# Mutating a minibinder against ketopantoate hydroxymethyltransferase

The target was ketopantoate hydroxymethyltransferase from Paenibacillus.

Target sequence: MIPTTYLSELASFTNNRIAKVVVNESYAISSFSIKQVTAGTVEMEYVIPYGSVTEVTLIELKSQDDAVISSNAVYVPITSDTIIKQTIGIKGV

Starting binder sequence: QYEVTTINLPPNFDGDSLAAYLLGKNAEEQIRVLRKKIKELENEEDPDTRAMVRLMRKSVEYLEENGGKEVIRVEQKLEIIRKQ

Here is the predicted structure of the unmutated complex.
Amino acid sequence: MIPTTYLSELASFTNNRIAKVVVNESYAISSFSIKQVTAGTVEMEYVIPYGSVTEVTLIELKSQDDAVISSNAVYVPITSDTIIKQTIGIKGV
Amino acid sequence: QYEVTTINLPPNFDGDSLAAYLLGKNAEEQIRVLRKKIKELENEEDPDTRAMVRLMRKSVEYLEENGGKEVIRVEQKLEIIRKQ
Repeated sequence: MIPTTYLSELASFTNNRIAKVVVNESYAISSFSIKQVTAGTVEMEYVIPYGSVTEVTLIELKSQDDAVISSNAVYVPITSDTIIKQTIGIKGV
Repeated sequence: QYEVTTINLPPNFDGDSLAAYLLGKNAEEQIRVLRKKIKELENEEDPDTRAMVRLMRKSVEYLEENGGKEVIRVEQKLEIIRKQ
């Protein structure tokens, strides 16, 4: 069985690589209200302000030097200030 | 009142993130990718790269010890919260 402490080491390494969120390749968010690791899970929370984009169609996690870490097509209309909680879970299965 | 929407995302990881090397469907594929990347990076002197190589070697050890019965799974999720 893969130890939880080891899975948390993998998650911590991943969390440390992530520096910012870029929405629609145009709007960057580098201020996270939560950015932490709990039991093999990277937990991130950030806000997309009303008026920044009308809808989110792409969410990228990027390093400080703009390397793409993850990239996901989505569809999220922004009709008010919107809180995003994004998690990356690393598990032994 | 707040509306909450949950979206499960595919693990679309890329670049030199450790998670990108754990996307294989089974232990054999994960080990193959990890060993390839270890070989590419094992002579790098950068401390962060050396730390990643150490973690990749430990991953291979755990995957081999389980005889392929256990794999490392990476999952990603969004929760979208806004006032209605």

All structures and effects on binding described here were computed predictions, not measurements.

## 1. I72→E

The binder mutation I72→E weakened predicted binding relative to the starting design. In the binder's second strand, isoleucine had rested against target I2 and L10, whereas glutamate kept only I2. Binder L18 also lost touch with target L10. Placing a charge among these nonpolar side chains was probably costly, since a carboxylate gives up water there without finding a partner. The start remained the working design, the best so far and the base for the next mutant.

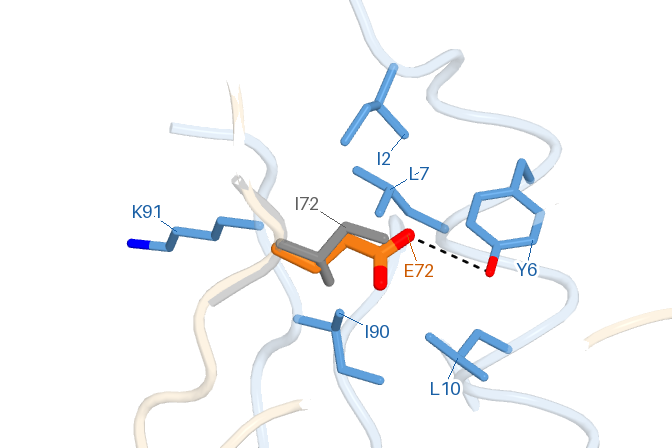
Binder I72→E, with the old side chain in gray, the new one in orange and target residues, including I2, L10 and I90, in blue. Only one of the repeated predictions is pictured each time, with dashes for its possible hydrogen bonds; the discussion ignores those that don't recur across predictions.

## 2. P10→K

Following P10→K, predicted binding was essentially unaltered. Proline and lysine alike only grazed target N72 from this binder loop. Nearby, binder N12 traded its hydrogen bond to target N72 for a backbone bond to target S70. The position seemed too peripheral for an added charge to matter, and proline stayed.

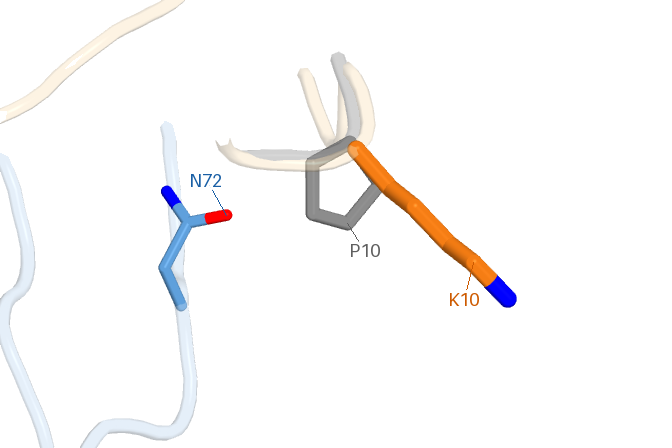
Binder P10→K beside target N72.

## 3. P10→N and L55→I

Two changes were made, P10→N and L55→I, and the predicted outcome was a decline. In the binder's second helix, L55 had touched target E9 and F13 and made a backbone hydrogen bond to target Y6. Isoleucine kept F13 and reached target L10, but lost the others. Binder N10 remained marginal, like the proline. Given the earlier tolerance of lysine there, the helix mutation was the likelier cause, though it was not tested alone. Neither was kept.

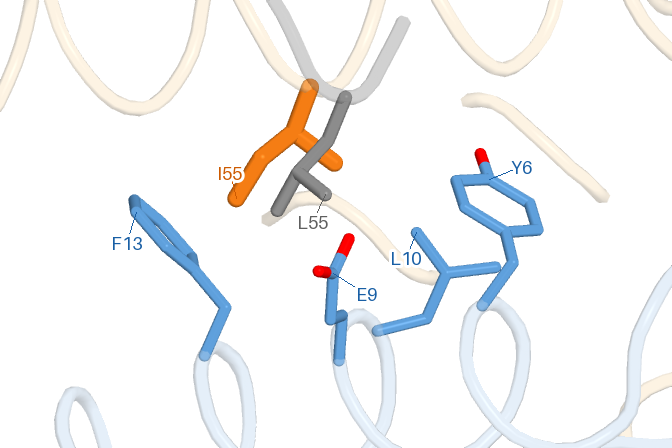
Binder L55→I with target Y6, E9, L10 and F13.

## 4. Y62→F

The binder with Y62→F was expected to bind about as avidly as the working design. From the second helix, either ring lay against target P3 and Y6. Phenylalanine lacks only the hydroxyl of tyrosine, so the ring apparently supplied what mattered. The working design retained tyrosine.

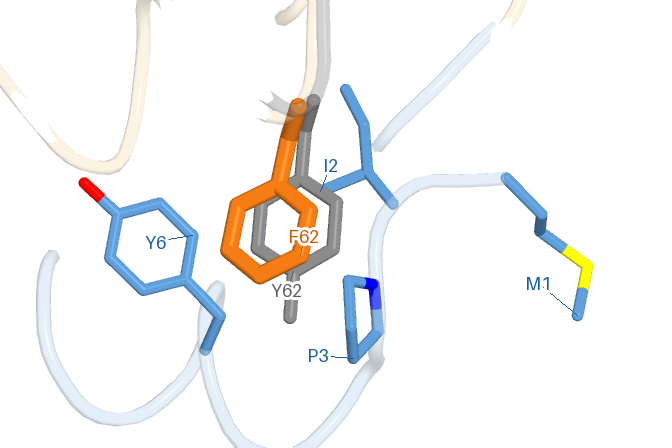
Binder Y62→F near target P3 and Y6.

## 5. D16→S

After D16→S, the binder showed a predicted gain in affinity over the working design. The loop aspartate had only brushed target R17, despite their opposite charges. Serine made a backbone hydrogen bond to R17 and a hydrogen bond to the backbone of target V68. Binder D14 also gained contact with V68, and binder N66 with target M1. A small, neutral side chain plausibly let the loop settle closer. D16→S entered the working design.

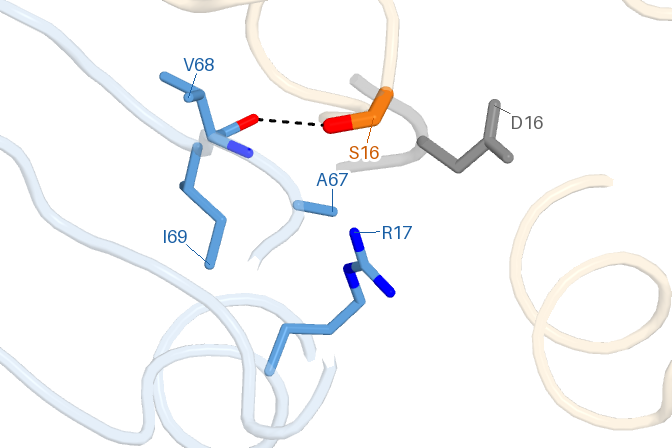
Binder D16→S with target R17, A67, V68 and I69.

## 6. L22→E and E70→R

The pair L22→E and E70→R greatly weakened predicted binding. Binder E70, in a loop, had spanned both ends of the target chain, touching M1, I2, G92 and V93 and hydrogen bonding to the backbone of I2. Arginine, which cannot accept such a bond through its side chain, retained only M1. At binder position 22, glutamate lost leucine's faint contact with target L10. Either mutation could have contributed, and both were dropped.

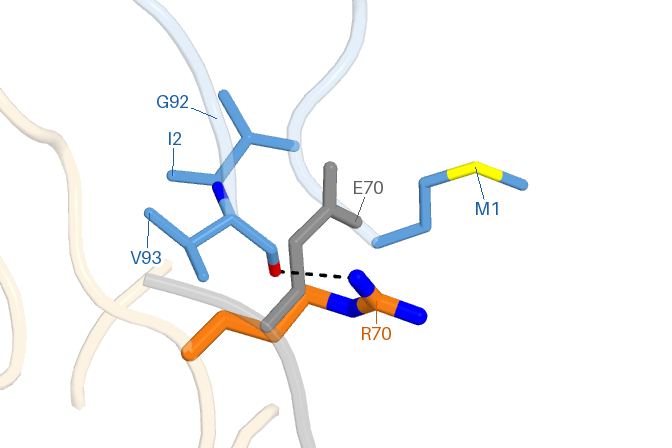
Binder E70→R with target M1, I2, G92 and V93.

## 7. V71→S and I72→L

Following V71→S and I72→L, modelled binding was reduced. Both lay in the binder's second strand. Serine preserved the backbone pairing with target V93 and added a hydrogen bond there, but gave up valine's nonpolar contact. Leucine still reached target I2 and L10. Valine and isoleucine branch close to the backbone and favor strands, so replacing both may have loosened this segment. The working design stood.

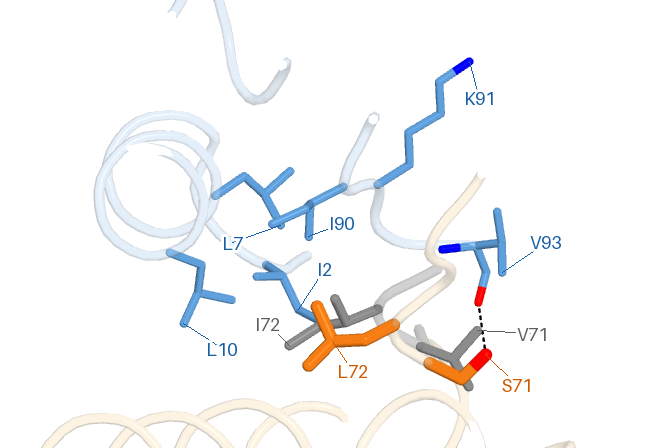
Binder V71→S and I72→L near target I2, L10 and V93.

## 8. S16→Y and E70→I

The binder received S16→Y and E70→I, and the computed result was a steep decline. Tyrosine leaned against target R17 and A67 but forfeited serine's hydrogen bonds. Isoleucine touched only target I2, without glutamate's bond to its backbone. In both binder loops, nonpolar contact had replaced hydrogen bonding, apparently a poor exchange, although the cost could not be divided between them. Neither was carried forward.

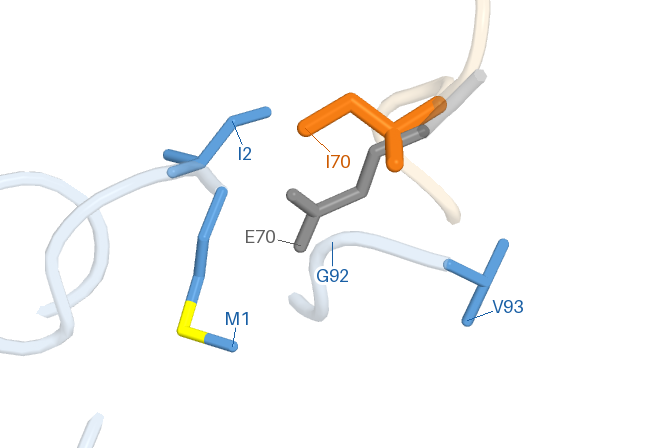
Binder E70→I with target M1, I2, G92 and V93.

## 9. N12→L and I72→Y

The mutant carrying N12→L and I72→Y was predicted to bind far less avidly than the working design. Binder N12 had paired with the backbone of target S71 and hydrogen bonded to target N72; leucine merely rested on target S70. Binder D14 also lost its backbone pairing with target I69, suggesting that the loop had slipped. Tyrosine maintained contact with target I2 and L10, though its bulk may have added strain. Both were discarded.

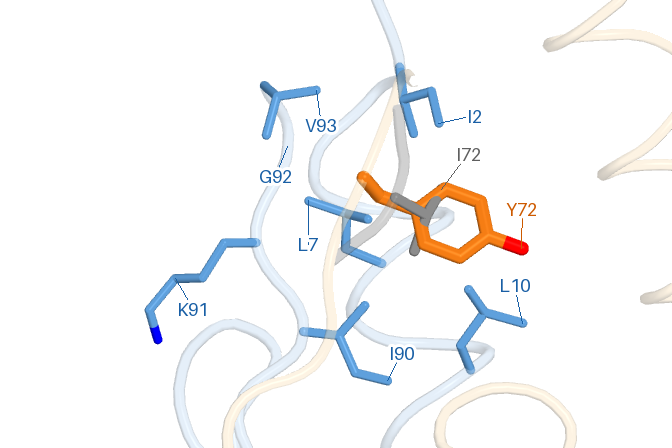
Binder I72→Y near target I2, L7, L10 and I90.

## 10. K77→R and I80→K

After K77→R and I80→K, the binder showed a loss in predicted affinity. In the second strand, arginine preserved the backbone pairing with target T87. The new lysine still touched target V76 and I84 and also reached T82, but it brought a charge to a hydrophobic patch. That mismatch offered a plausible, unproven explanation. The pair was not adopted.

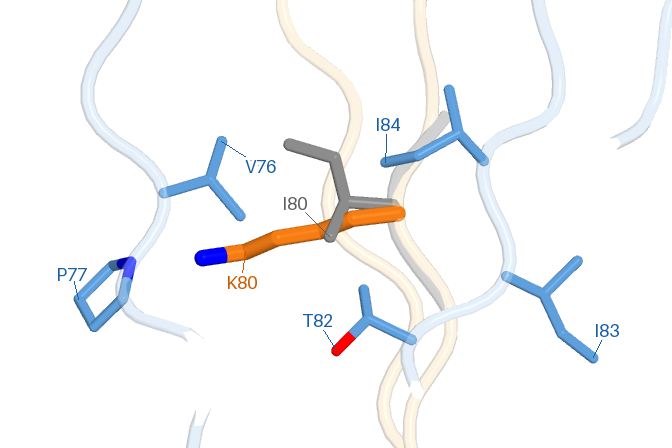
Binder I80→K near target V76, T82 and I84.

## 11. K77→H and R82→E

Together, K77→H and R82→E left predicted binding about unchanged. Histidine also paired with target T87 through the backbone, an interaction that many side chains can support. Near the end of the binder strand, R82 had lain against target T82, while glutamate only skimmed that region. Neither original side chain seemed essential, but the working design stayed as it was.

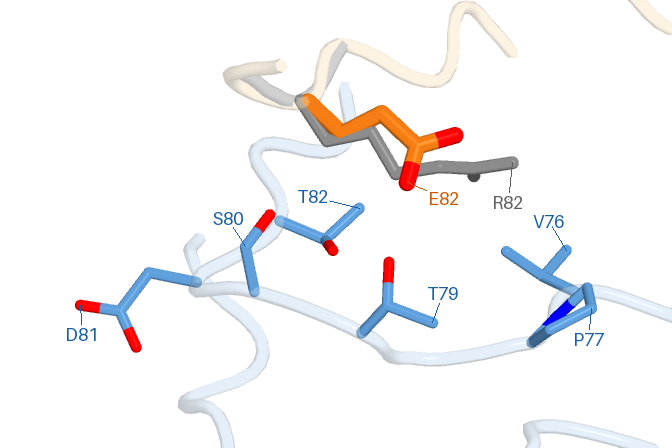
Binder R82→E near target P77, S80, D81 and T82.

## 12. I72→E

Following I72→E, now in the design carrying S16, predicted binding was sharply reduced. Isoleucine had contacted target I2 and L10, but the mutant could not be placed reliably on the target, so its contacts could not be read. The result fitted the idea that this nonpolar patch disfavors a charge, without explaining why the penalty exceeded that in mutant 1. Isoleucine stayed.

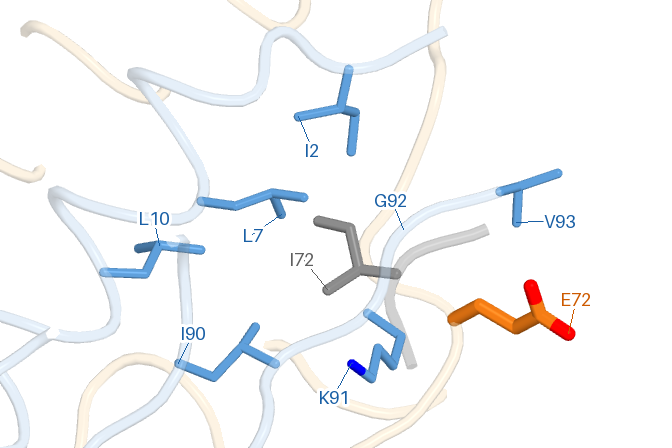
Binder I72→E with target I2, L7, L10 and I90 through V93.

## 13. Y62→P and K69→R

The next changes were Y62→P and K69→R, and the predicted outcome was a large decline. Proline kept contact with target P3 but lost target Y6. It also lacks the backbone hydrogen that a helix needs, so it may have distorted the binder. At loop position 69, lysine and arginine both scarcely reached target V93. Proline was thus the stronger suspect, though not isolated, and both mutations were set aside.

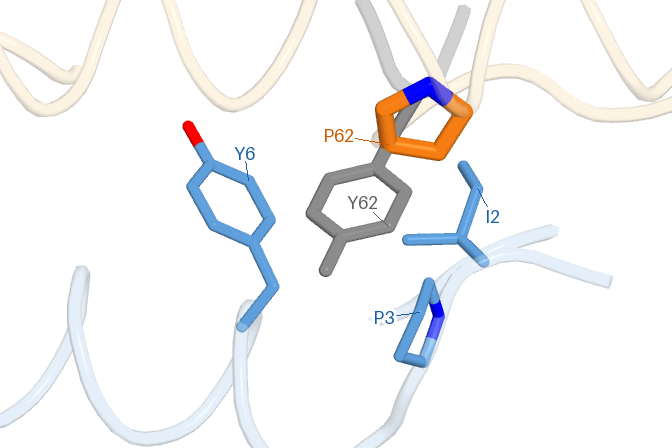
Binder Y62→P with target I2, P3 and Y6.

## 14. L9→T

The binder with L9→T was expected to bind less avidly than the working design. Leucine had lain against target N72 from a loop, and threonine hydrogen bonded to it instead. Meanwhile binder N12 lost its own bond to N72, and other contacts came and went. The new bond may simply have displaced an existing one while sacrificing nonpolar surface. Leucine was retained.

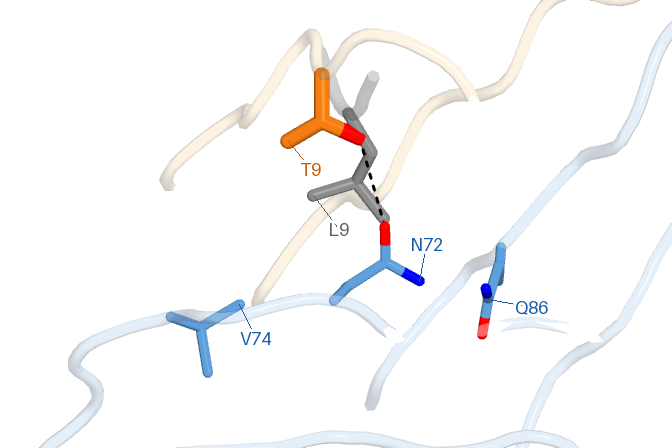
Binder L9→T with target N72, V74 and Q86.

## 15. K83→N

After K83→N, predicted affinity was roughly on a par with the working design. Both residues made a backbone hydrogen bond to target S80 from the end of the binder's second strand. The side chain appeared to matter little, and the mutation was not kept.

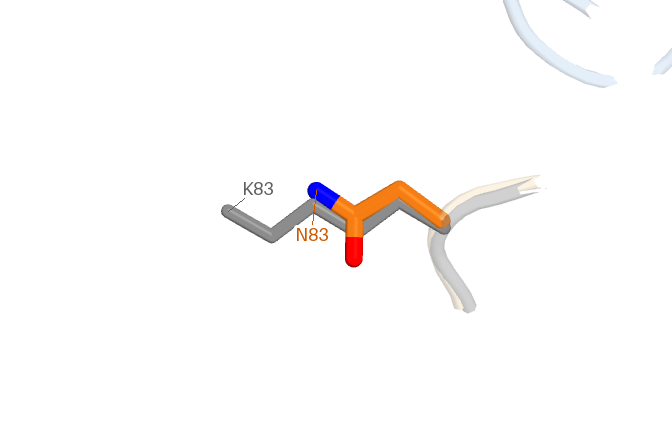
Binder K83→N, with no target residue near enough to be drawn.

## 16. S59→Q

The mutation S59→Q greatly weakened modelled binding. In the second helix, glutamine touched and hydrogen bonded to target Y6 as serine had, so the local contacts did not explain the drop. Elsewhere, binder S16 lost its bond to target V68, and binder I72 shifted from target L10 toward Y6 and L7. The longer side chain may have nudged the binder out of position. It was rejected.

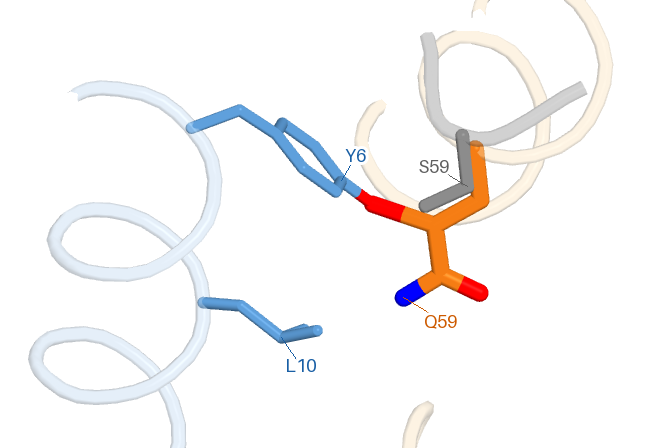
Binder S59→Q beside target Y6 and L10.

## 17. D14→K and S59→G

Following D14→K and S59→G, predicted binding was enhanced. In the loop, lysine reproduced aspartate's contacts with target V68 and I69, including backbone pairing with I69. Glycine kept only the backbone hydrogen bond to target Y6. No added contact explained the gain. Less bulk beside Y6 would fit the result with glutamine, but the charge reversal could also have helped. Both mutations joined the working design.

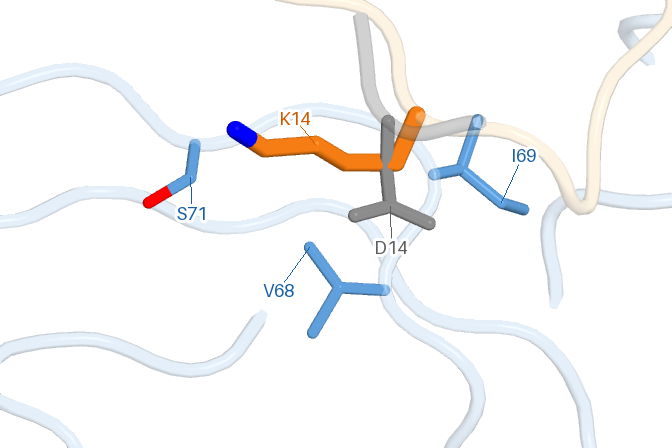
Binder D14→K with target V68, I69 and S71.

## 18. A19→L and Q76→R

The binder was given A19→L and Q76→R, and the computed outcome was an improvement. Alanine had made no lasting contact, whereas leucine reached from its loop to target T14 and I90. In the strand, arginine gave up glutamine's contact with target I88 but hydrogen bonded to target S70 and N72 as well as Q86. Added nonpolar burial and a wider polar network could each have contributed. Both mutations were carried forward.

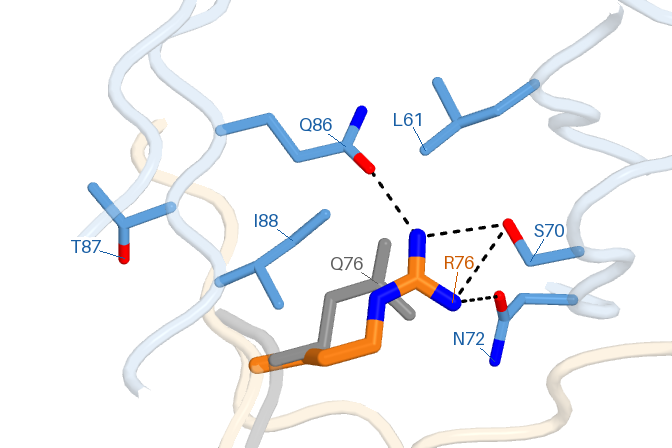
Binder Q76→R near target S70, N72, Q86 and I88.

## 19. I72→V and R82→H

The mutant with I72→V and R82→H was predicted to bind about as avidly as the working design. Binder I72 by now contacted only target I2; valine lightly brushed target I2, I90 and K91 while remaining nonpolar and suited to a strand. Histidine exchanged arginine's hydrogen bond to the backbone of target P77 for contact with target T82. The pair seemed tolerated but was not adopted.

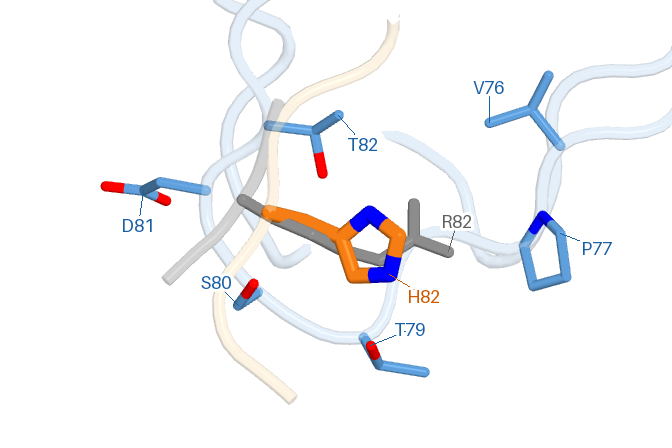
Binder R82→H near target P77 and T82.

## The final design and what the target favored

Mutant 18 was the best overall, with far better predicted binding than the start. It carried D14→K, D16→S, A19→L, S59→G and Q76→R.

Final binder sequence: QYEVTTINLPPNFKGSSLLAYLLGKNAEEQIRVLRKKIKELENEEDPDTRAMVRLMRKGVEYLEENGGKEVIRVERKLEIIRKQ

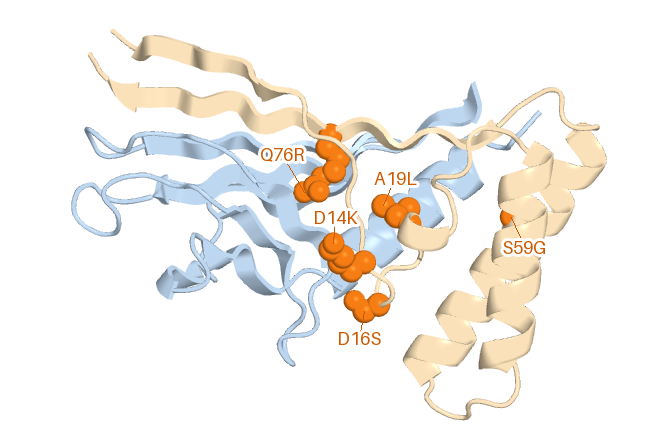
The final complex, with the target in pale blue, the binder in pale orange and side chains that differ from the start as orange spheres.

The predictions favored a binder strand paired along target I83 to V93. On that strand they preferred isoleucine or valine at 72 and, less certainly, a nonpolar residue at 80 and a long hydrogen bond donor at 76. Binder positions 77, 82 and 83 tolerated change.

Against the target helix bearing Y6, L10 and F13, the favored binder offered leucines at 18, 19, 22 and 55, a very small residue at 59 and an aromatic ring at 62. Its loops did best with leucine at 9 and with N12, S16 and E70 hydrogen bonding to the target backbone. Of the adopted mutations, only D16→S was tested alone.

The predictions argued against a negative charge at binder position 72, extra bulk at 59 and threonine at 9. Paired mutations also cautioned against proline in the contacting helix and against trading the loops' hydrogen bonds for hydrophobic bulk.